Interviewer: The starting design is a nanobody against a 3-beta hydroxysteroid dehydrogenase/isomerase domain-containing protein from Flavobacteriales.

The target sequence is MKKAGFIGGSGFIESDIISLLLNKNFDVKVSTTDISRKENYEHLMELDHSENLYVCEIDTQLKSALSNFTKDCDLVIFMNPSDIKF

The nanobody starts as QVQLQESGGGLVQAGGSLRLSCAASGSIYEIVSSGWYRQAPGKEREFVAGISSTGRTEYADSVKGRFTISRDNAKNTVYLQMNSLKPEDTAVYYCAVIVLIPPPGNPGVLDVAQYWGQGTQVTVSS

A model of the two together, with the target as the first chain:
Amino acid sequence: MKKAGFIGGSGFIESDIISLLLNKNFDVKVSTTDISRKENYEHLMELDHSENLYVCEIDTQLKSALSNFTKDCDLVIFMNPSDIKF
Amino acid sequence: QVQLQESGGGLVQAGGSLRLSCAASGSIYEIVSSGWYRQAPGKEREFVAGISSTGRTEYADSVKGRFTISRDNAKNTVYLQMNSLKPEDTAVYYCAVIVLIPPPGNPGVLDVAQYWGQGTQVTVSS
């Protein structure tokens, strides 16, 4: 099983990207900065194939945390929400 | 790089129809979402219609029932069928896409990027 790491926000665009990866047979690991704030990721559990989805709390300011998050990924997606305008 | 080519605009009488096309080309891993926006003179750009990678659609209230967004994934092309056109639909229409793109020299990494077309004029006469 291929593994993809997704680092970024939690909006509708993020859900679309994650759903696309799940439909491509990736296990998907999604970063969050605060695992206790379920409103930021709970909607992802409604996606098709969400049994292959894992949410991990990481401190994105720590280089070692990013390295550990990405080291087992075959594909990594970085999203900066400030660069997307609708 | 990604390029968008819009076509299908023009002059049409009220009640008429137009079909806009937006073809995406370049180094694209996947198109995540596509949409149409419009801007009339002196107004802010406004959302018209969008379609996600899973086929979900969204429309502005002002165009619901008259406009239909669709896509052809084999051609990386998104369409806007505009029926029952009104003078207030007069605007420059812009295609926008959100894509996953591979940066050079970084296998296994994708960036999320947004691109805009140059715009195509739609003019609806009374």

How does it sit?

Designer: Its CDR3 lies along a target strand. Numbering sequentially along each chain, the nanobody's Gly108 and Leu110 form backbone hydrogen bonds with the target's Val76 and Phe78. Its Val32, Ile98, Leu100 and Val112 cover the target's helical Ile13 and Ile17, while Tyr37 and Gln114 meet the target's tail, Ile84 to Phe86. The nanobody's Glu30 and Arg56 form salt bridges with the target's Lys24 and Asp16, respectively.

All structures and outcomes here come from computational prediction, and none is measured. Each trial makes replacements in the nanobody and is compared with the parent, the best design so far.

Interviewer: What does Ser53His + Leu100Phe do?

Designer: It is expected to hurt. In CDR2, Ser53 only grazes the target's Asp16 and Leu20, whereas histidine hydrogen-bonds to their backbone and lies against Ser19 and Leu20. In CDR3, phenylalanine keeps Leu100's contact with the target's Ile17 and adds Leu20 and Ile77. The added contacts don't explain the loss, and neither replacement can be singled out.

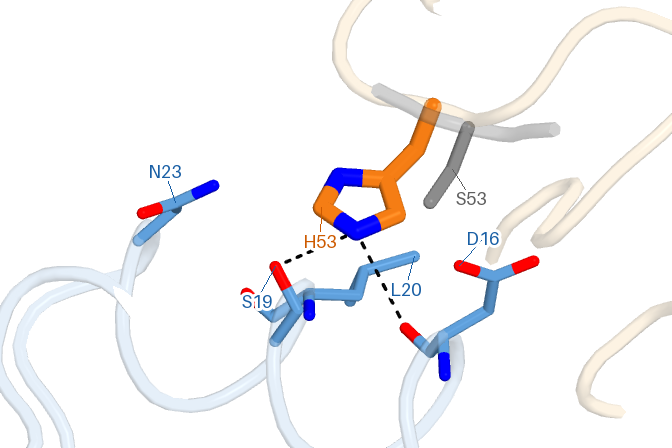
Ser53His is shown near the target's Asp16, Ser19, Leu20 and Asn23, with the old side chain gray, the new one orange and target residues blue. The close-ups each come from a single predicted structure, whose polar contacts are dashed; a bond that most other predictions lack is treated as absent in the text.

Interviewer: And Tyr29Arg + Ser53Thr?

Designer: That pair comes out behind in the prediction. CDR1's Tyr29 brushes the target's Lys24, Phe26 and Leu75, but arginine finds no lasting partner. Thr53 settles against the target's Leu20, while the nanobody's Ile98 loses Phe86. Either replacement could be responsible.

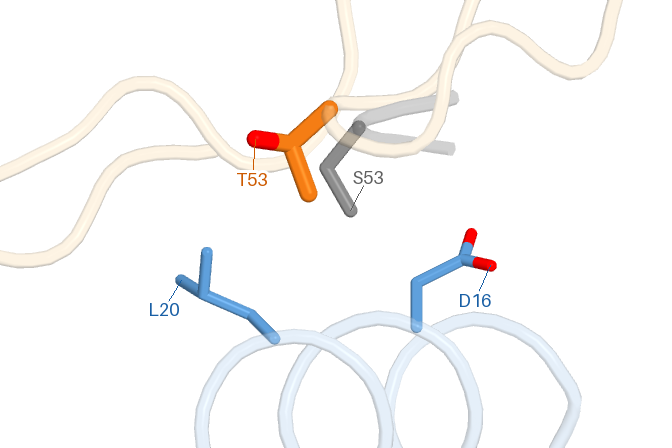
Ser53Thr is shown with the target's Asp16 and Leu20.

Interviewer: What about Gln114Asn, in CDR3?

Designer: It is predicted to be neutral. Glutamine rests against the target's Ile84 and Lys85 and hydrogen-bonds to the Lys85 backbone. The shorter asparagine keeps only the Ile84 contact, so that bond appears dispensable.

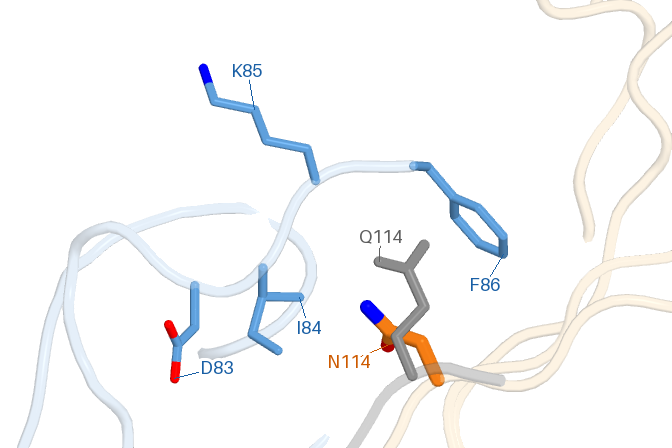
Gln114Asn is shown beside the target's Asp83 through Phe86.

Interviewer: How does Ser53Ala + Thr54Ser fare?

Designer: Computed binding stays about level. Ala53 still skims the target's Leu20, and Ser54 gives up threonine's faint touch on Ser19. These CDR2 side chains seem to contribute little here, so the starting design remains the parent.

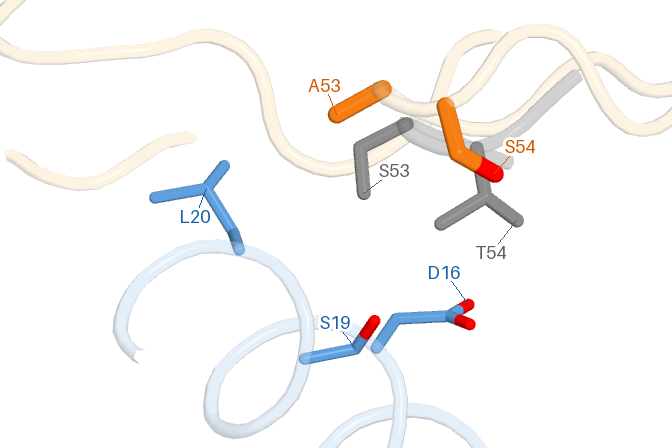
Ser53Ala + Thr54Ser is shown near the target's Asp16, Ser19 and Leu20.

Interviewer: What happens with Leu110Trp?

Designer: It brings a large predicted loss. Leucine nestles against the target's Leu75 and Ile77 while its backbone pairs with the strand. With tryptophan, the nanobody cannot be placed reliably. The bulky ring probably doesn't fit where the backbones must come close.

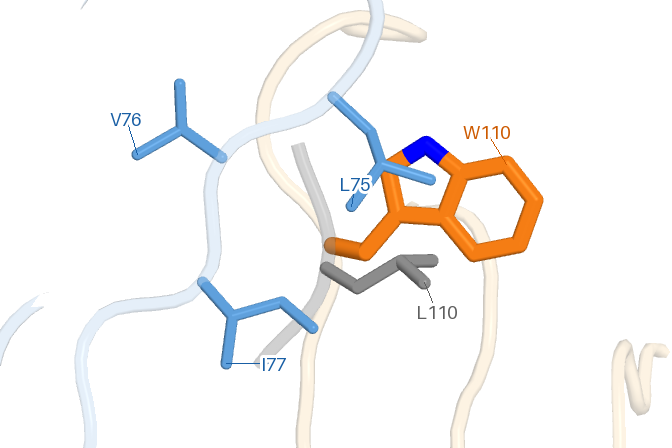
Leu110Trp is shown with the target's Leu75, Val76 and Ile77.

Interviewer: And Gln114Trp?

Designer: Computed binding goes down. Tryptophan reaches the target's Phe86 but gives up glutamine's contacts with Ile84 and Lys85, and the nanobody's Ile98 also loses Ile84. Since asparagine is tolerated without the hydrogen bond, bulk disturbing the fit around Ile84 is the likelier cause.

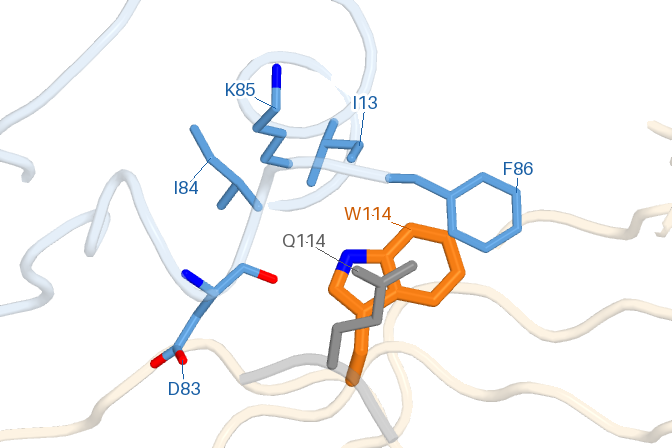
Gln114Trp is shown with the target's Ile13 and Asp83 through Phe86.

Interviewer: What does Ser33Trp do in CDR1?

Designer: It is expected to help. Serine scarcely reaches the target's Ile13 and Phe86, whereas tryptophan presses against both. Its broad ring plausibly fills a hydrophobic gap between the helix and the tail. Trp33 is carried forward in the new parent.

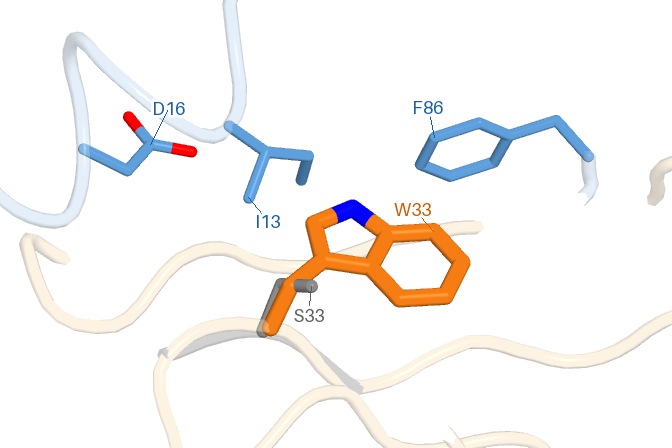
Ser33Trp is shown with the target's Ile13, Asp16 and Phe86.

Interviewer: How about Ser52Gly + Leu100Gly?

Designer: The pair is predicted to be strongly deleterious. In the parent, CDR2's Ser52 just brushes the target's Asp16, and Leu100 covers Ile17 and Ile77. The variant has no dependable placement. Glycines would remove that hydrophobic cover and may loosen both loops, though their separate effects are unknown.

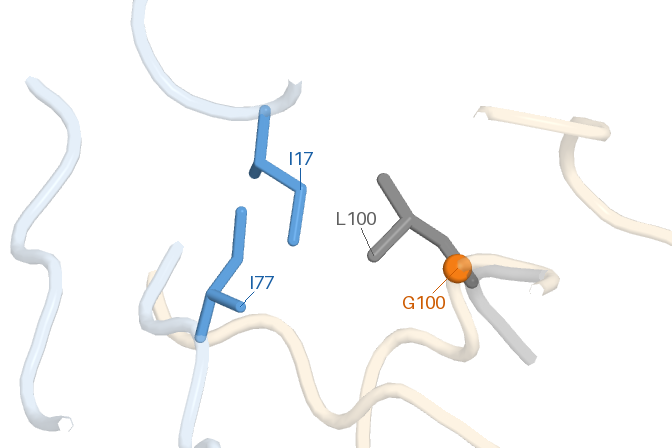
Leu100Gly, laid onto the parent's pose, is shown with the target's Ile17 and Ile77.

Interviewer: And Val32Ile + Leu110Thr?

Designer: This is a predicted loss. In CDR1, Ile32 keeps valine's contact with the target's Ile17 and adds Asp16. Thr110 preserves the backbone pairing but loses leucine's grip on the target's Leu75 and Ile77. The nanobody's Val112 also leaves Ile17, though its Glu30, Pro103 and Pro107 gain contacts. Lost hydrophobic packing is a plausible cause, but this trial alone can't separate the replacements.

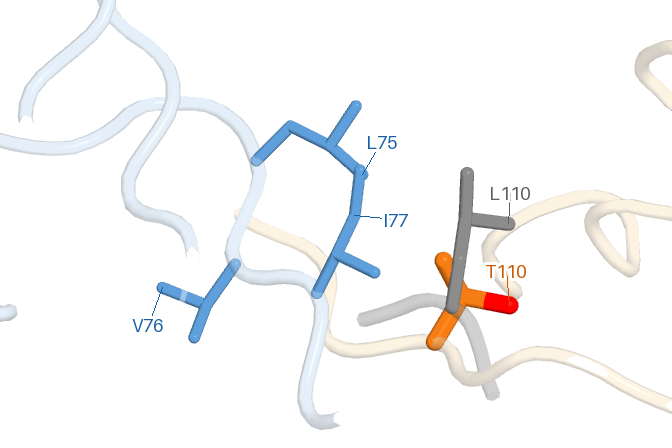
Leu110Thr is shown with the target's Leu75, Val76 and Ile77.

Interviewer: What does Thr54Ser do alone?

Designer: The prediction hardly moves. Dropping the methyl group removes only a glancing contact with the target's Ser19, as expected at the edge of an interface.

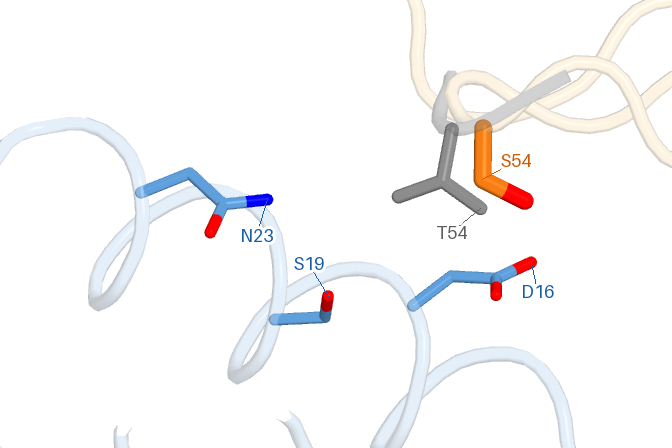
Thr54Ser is shown near the target's Asp16, Ser19 and Asn23.

Interviewer: And Val32Ile alone?

Designer: It is predicted to be neutral. Both branched side chains lie against the target's Ile17. That points to Leu110Thr as the source of the earlier pair's loss, suggesting that backbone pairing needs support from leucine's side chain.

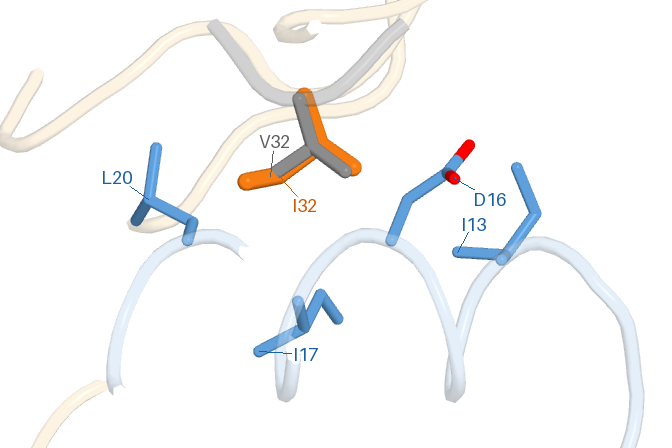
Val32Ile is shown with the target's Ile13, Asp16, Ile17 and Leu20.

Interviewer: What about Gln114Asp?

Designer: It comes out behind in the prediction. Aspartate keeps the hydrogen bond to the target's Lys85 backbone and touches Ile84 and Phe86, so the contacts offer little explanation. Because the similarly sized asparagine is tolerated, I infer that negative charge is unwelcome beside these hydrophobic residues.

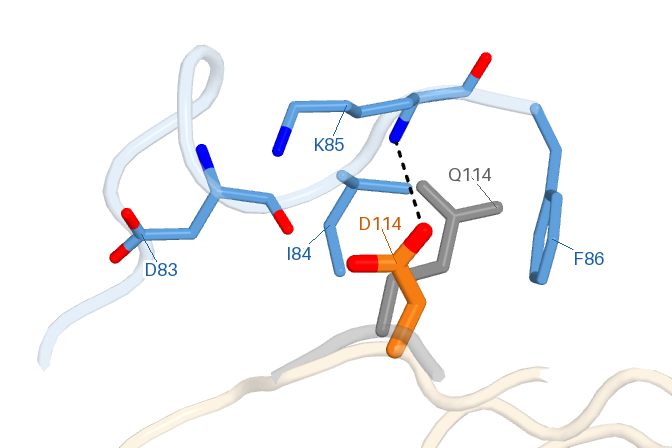
Gln114Asp is shown beside the target's Asp83 through Phe86.

Interviewer: How does Tyr29Leu fare?

Designer: Computed binding drops sharply. Leucine loses tyrosine's light touches on the target's Lys24, Phe26 and Leu75, which seem too slight to explain so much. The aromatic ring may help shape CDR1, which would also fit the loss in the pair containing Tyr29Arg.

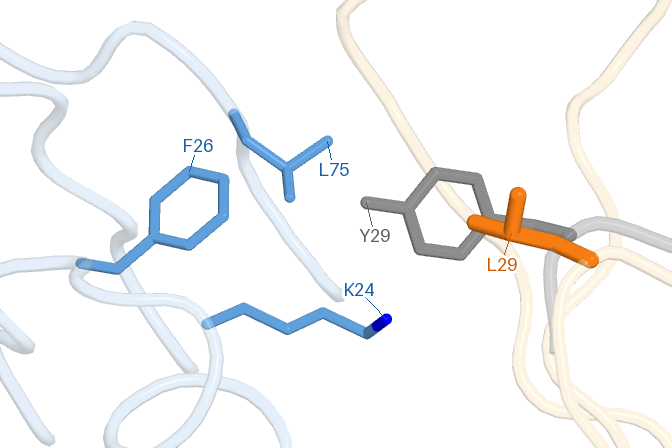
Tyr29Leu is shown near the target's Lys24, Phe26 and Leu75.

Interviewer: What happens with Ser52Arg + Ser53Val?

Designer: Together they give a large predicted gain. Both serines only skim the target's helix. Arg52 now lies against its Phe12 and forms a salt bridge with Asp16, taking over from the nanobody's Arg56. Val53 also contacts Asp16, and Trp33 gains Phe12. Arginine's long chain and charged tip suit an aromatic ring next to an acid, though this trial can't divide the credit. Both replacements join Trp33 in the parent.

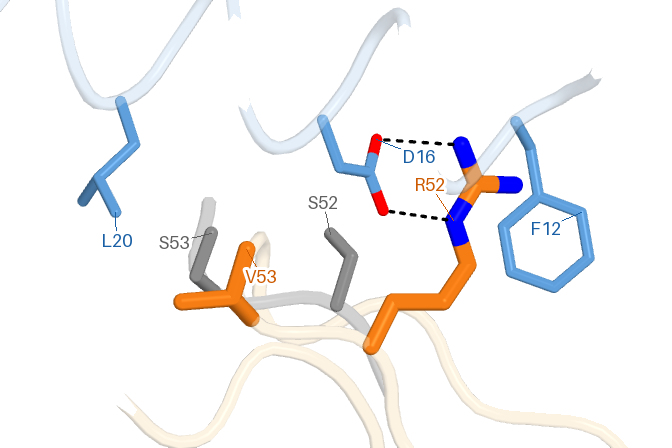
Ser52Arg + Ser53Val is shown with the target's Phe12, Asp16 and Leu20.

Interviewer: And Val112Ile, in CDR3?

Designer: It is expected to hurt. Valine touches the target's Ile17 and Met79 and, in this parent, bonds backbone to backbone with Phe78. Isoleucine keeps Met79 and gains Ile84 but loses Ile17 and that bond, while the nanobody's Ile98 loses Ile13. The space seems too snug for an extra carbon.

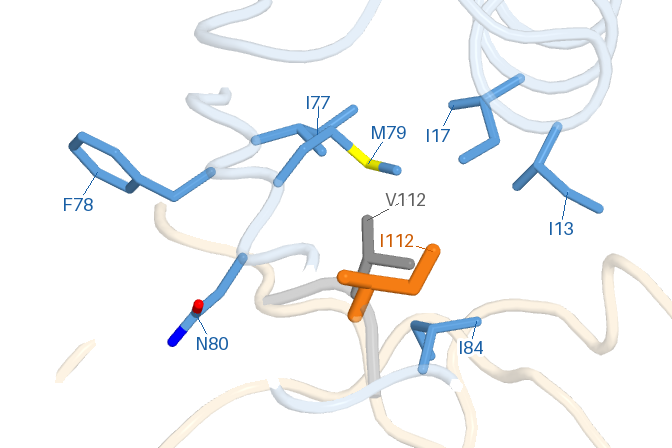
Val112Ile is shown with the target's Ile13, Ile17, Ile77 through Asn80, and Ile84.

Interviewer: What about Thr54Asn + Ile101Val?

Designer: Predicted binding is essentially unchanged. Asparagine, like threonine, merely grazes the target's Asp16, and neither side chain at CDR3 position 101 holds a contact with the target. The parent stays.

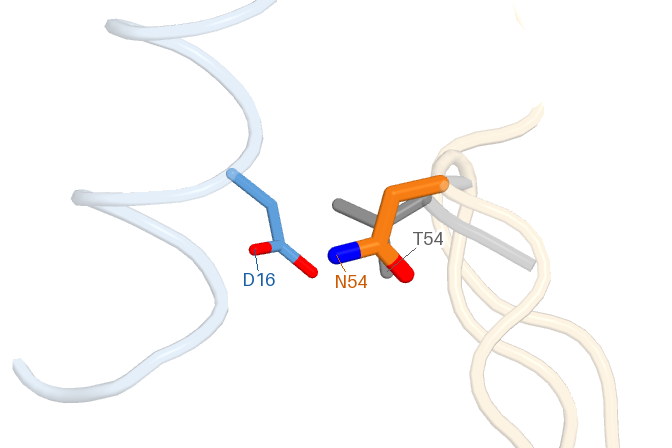
Thr54Asn is shown near the target's Asp16.

Interviewer: What does Gly108Leu do?

Designer: It is predicted to be deleterious. The backbone bond to the target's Val76 survives, and the nanobody's Leu100 even gains Ile77, so the contacts don't account for it. Glycine may allow a bend in CDR3 that leucine strains.

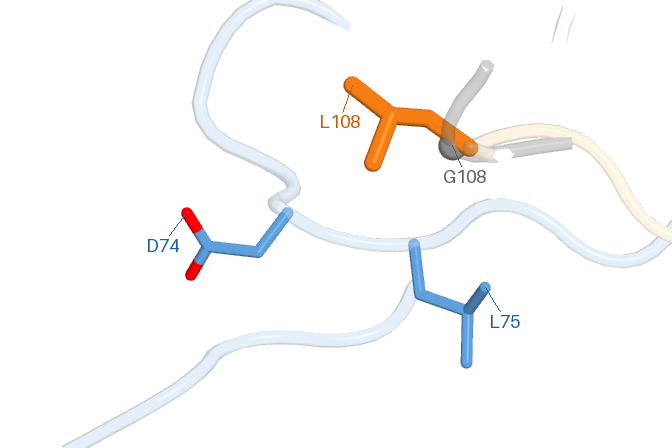
Gly108Leu is shown beside the target's Asp74 and Leu75.

Interviewer: And Tyr29Trp + Gln114Ser?

Designer: They come out about even in the prediction. Trp29 rests against the target's Leu21 and Lys24, where tyrosine makes only light contact. Ser114 keeps Ile84 and trades the hydrogen bond to Lys85 for one to the target's Ser82. The nanobody's Trp33 and Tyr37 gain Ile84, and Tyr37 leaves Phe86 and bonds to the Lys85 backbone. Both replacements look tolerable, though opposing effects could cancel, and neither is kept.

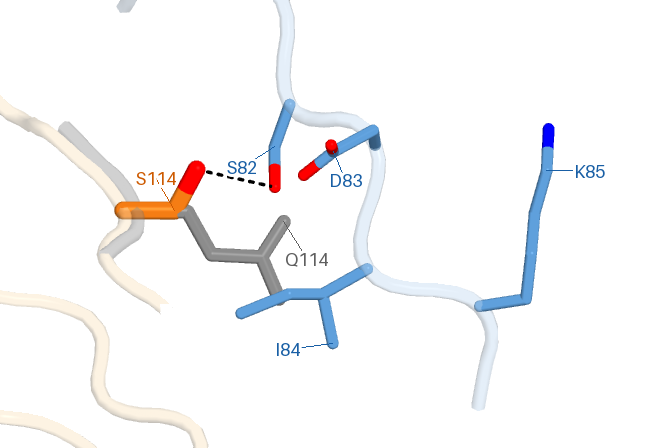
Gln114Ser is shown with the target's Ser82 through Lys85.

Interviewer: How does Arg52Gln fare?

Designer: It falls far behind in the prediction. Glutamine still touches the target's Phe12 but cannot form the salt bridge with Asp16. This isolates Arg52 and suggests that its charge matters greatly, while Val53's own contribution remains unknown.

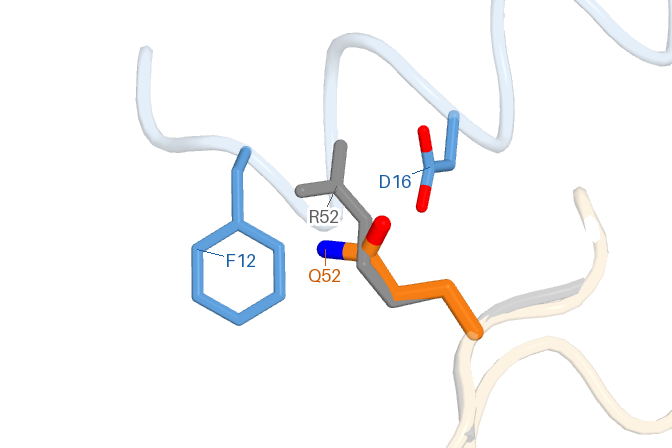
Arg52Gln is shown with the target's Phe12 and Asp16.

Interviewer: Which design is best overall?

Designer: The one carrying Ser33Trp + Ser52Arg + Ser53Val. Its predicted binding is far better than the starting design's, and its interface is modelled with confidence.

Its sequence is QVQLQESGGGLVQAGGSLRLSCAASGSIYEIVWSGWYRQAPGKEREFVAGIRVTGRTEYADSVKGRFTISRDNAKNTVYLQMNSLKPEDTAVYYCAVIVLIPPPGNPGVLDVAQYWGQGTQVTVSS

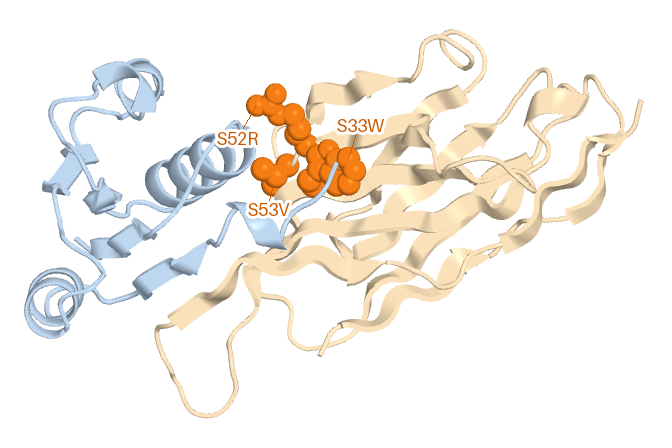
The whole final complex is shown with the target pale blue, the nanobody pale orange and the side chains that differ from the start as orange spheres.

Interviewer: So what does this target want from a binder?

Designer: The predictions favor a CDR3 that pairs with the target's strand at Val76 and Phe78, with closely fitted side chains: glycine at 108, leucine at 110 and valine at 112. Around it, they favor hydrophobic cover for the target's Ile13 and Ile17 from Ile98, Leu100 and valine or isoleucine at 32. Tryptophan at 33 spans the target's Phe12, Ile13 and Phe86, and arginine at 52, accompanied by Val53, supplies a positive charge for Asp16.

Position 29 appears to need an aromatic ring, and 114 an uncharged polar side chain of modest size, while 54 and 101 tolerate the conservative replacements tried. The predictions argue against extra bulk at 108, 110 or 112, a small polar residue at 110, tryptophan or aspartate at 114, glycines at 52 and 100 together, and giving up the charge at 52.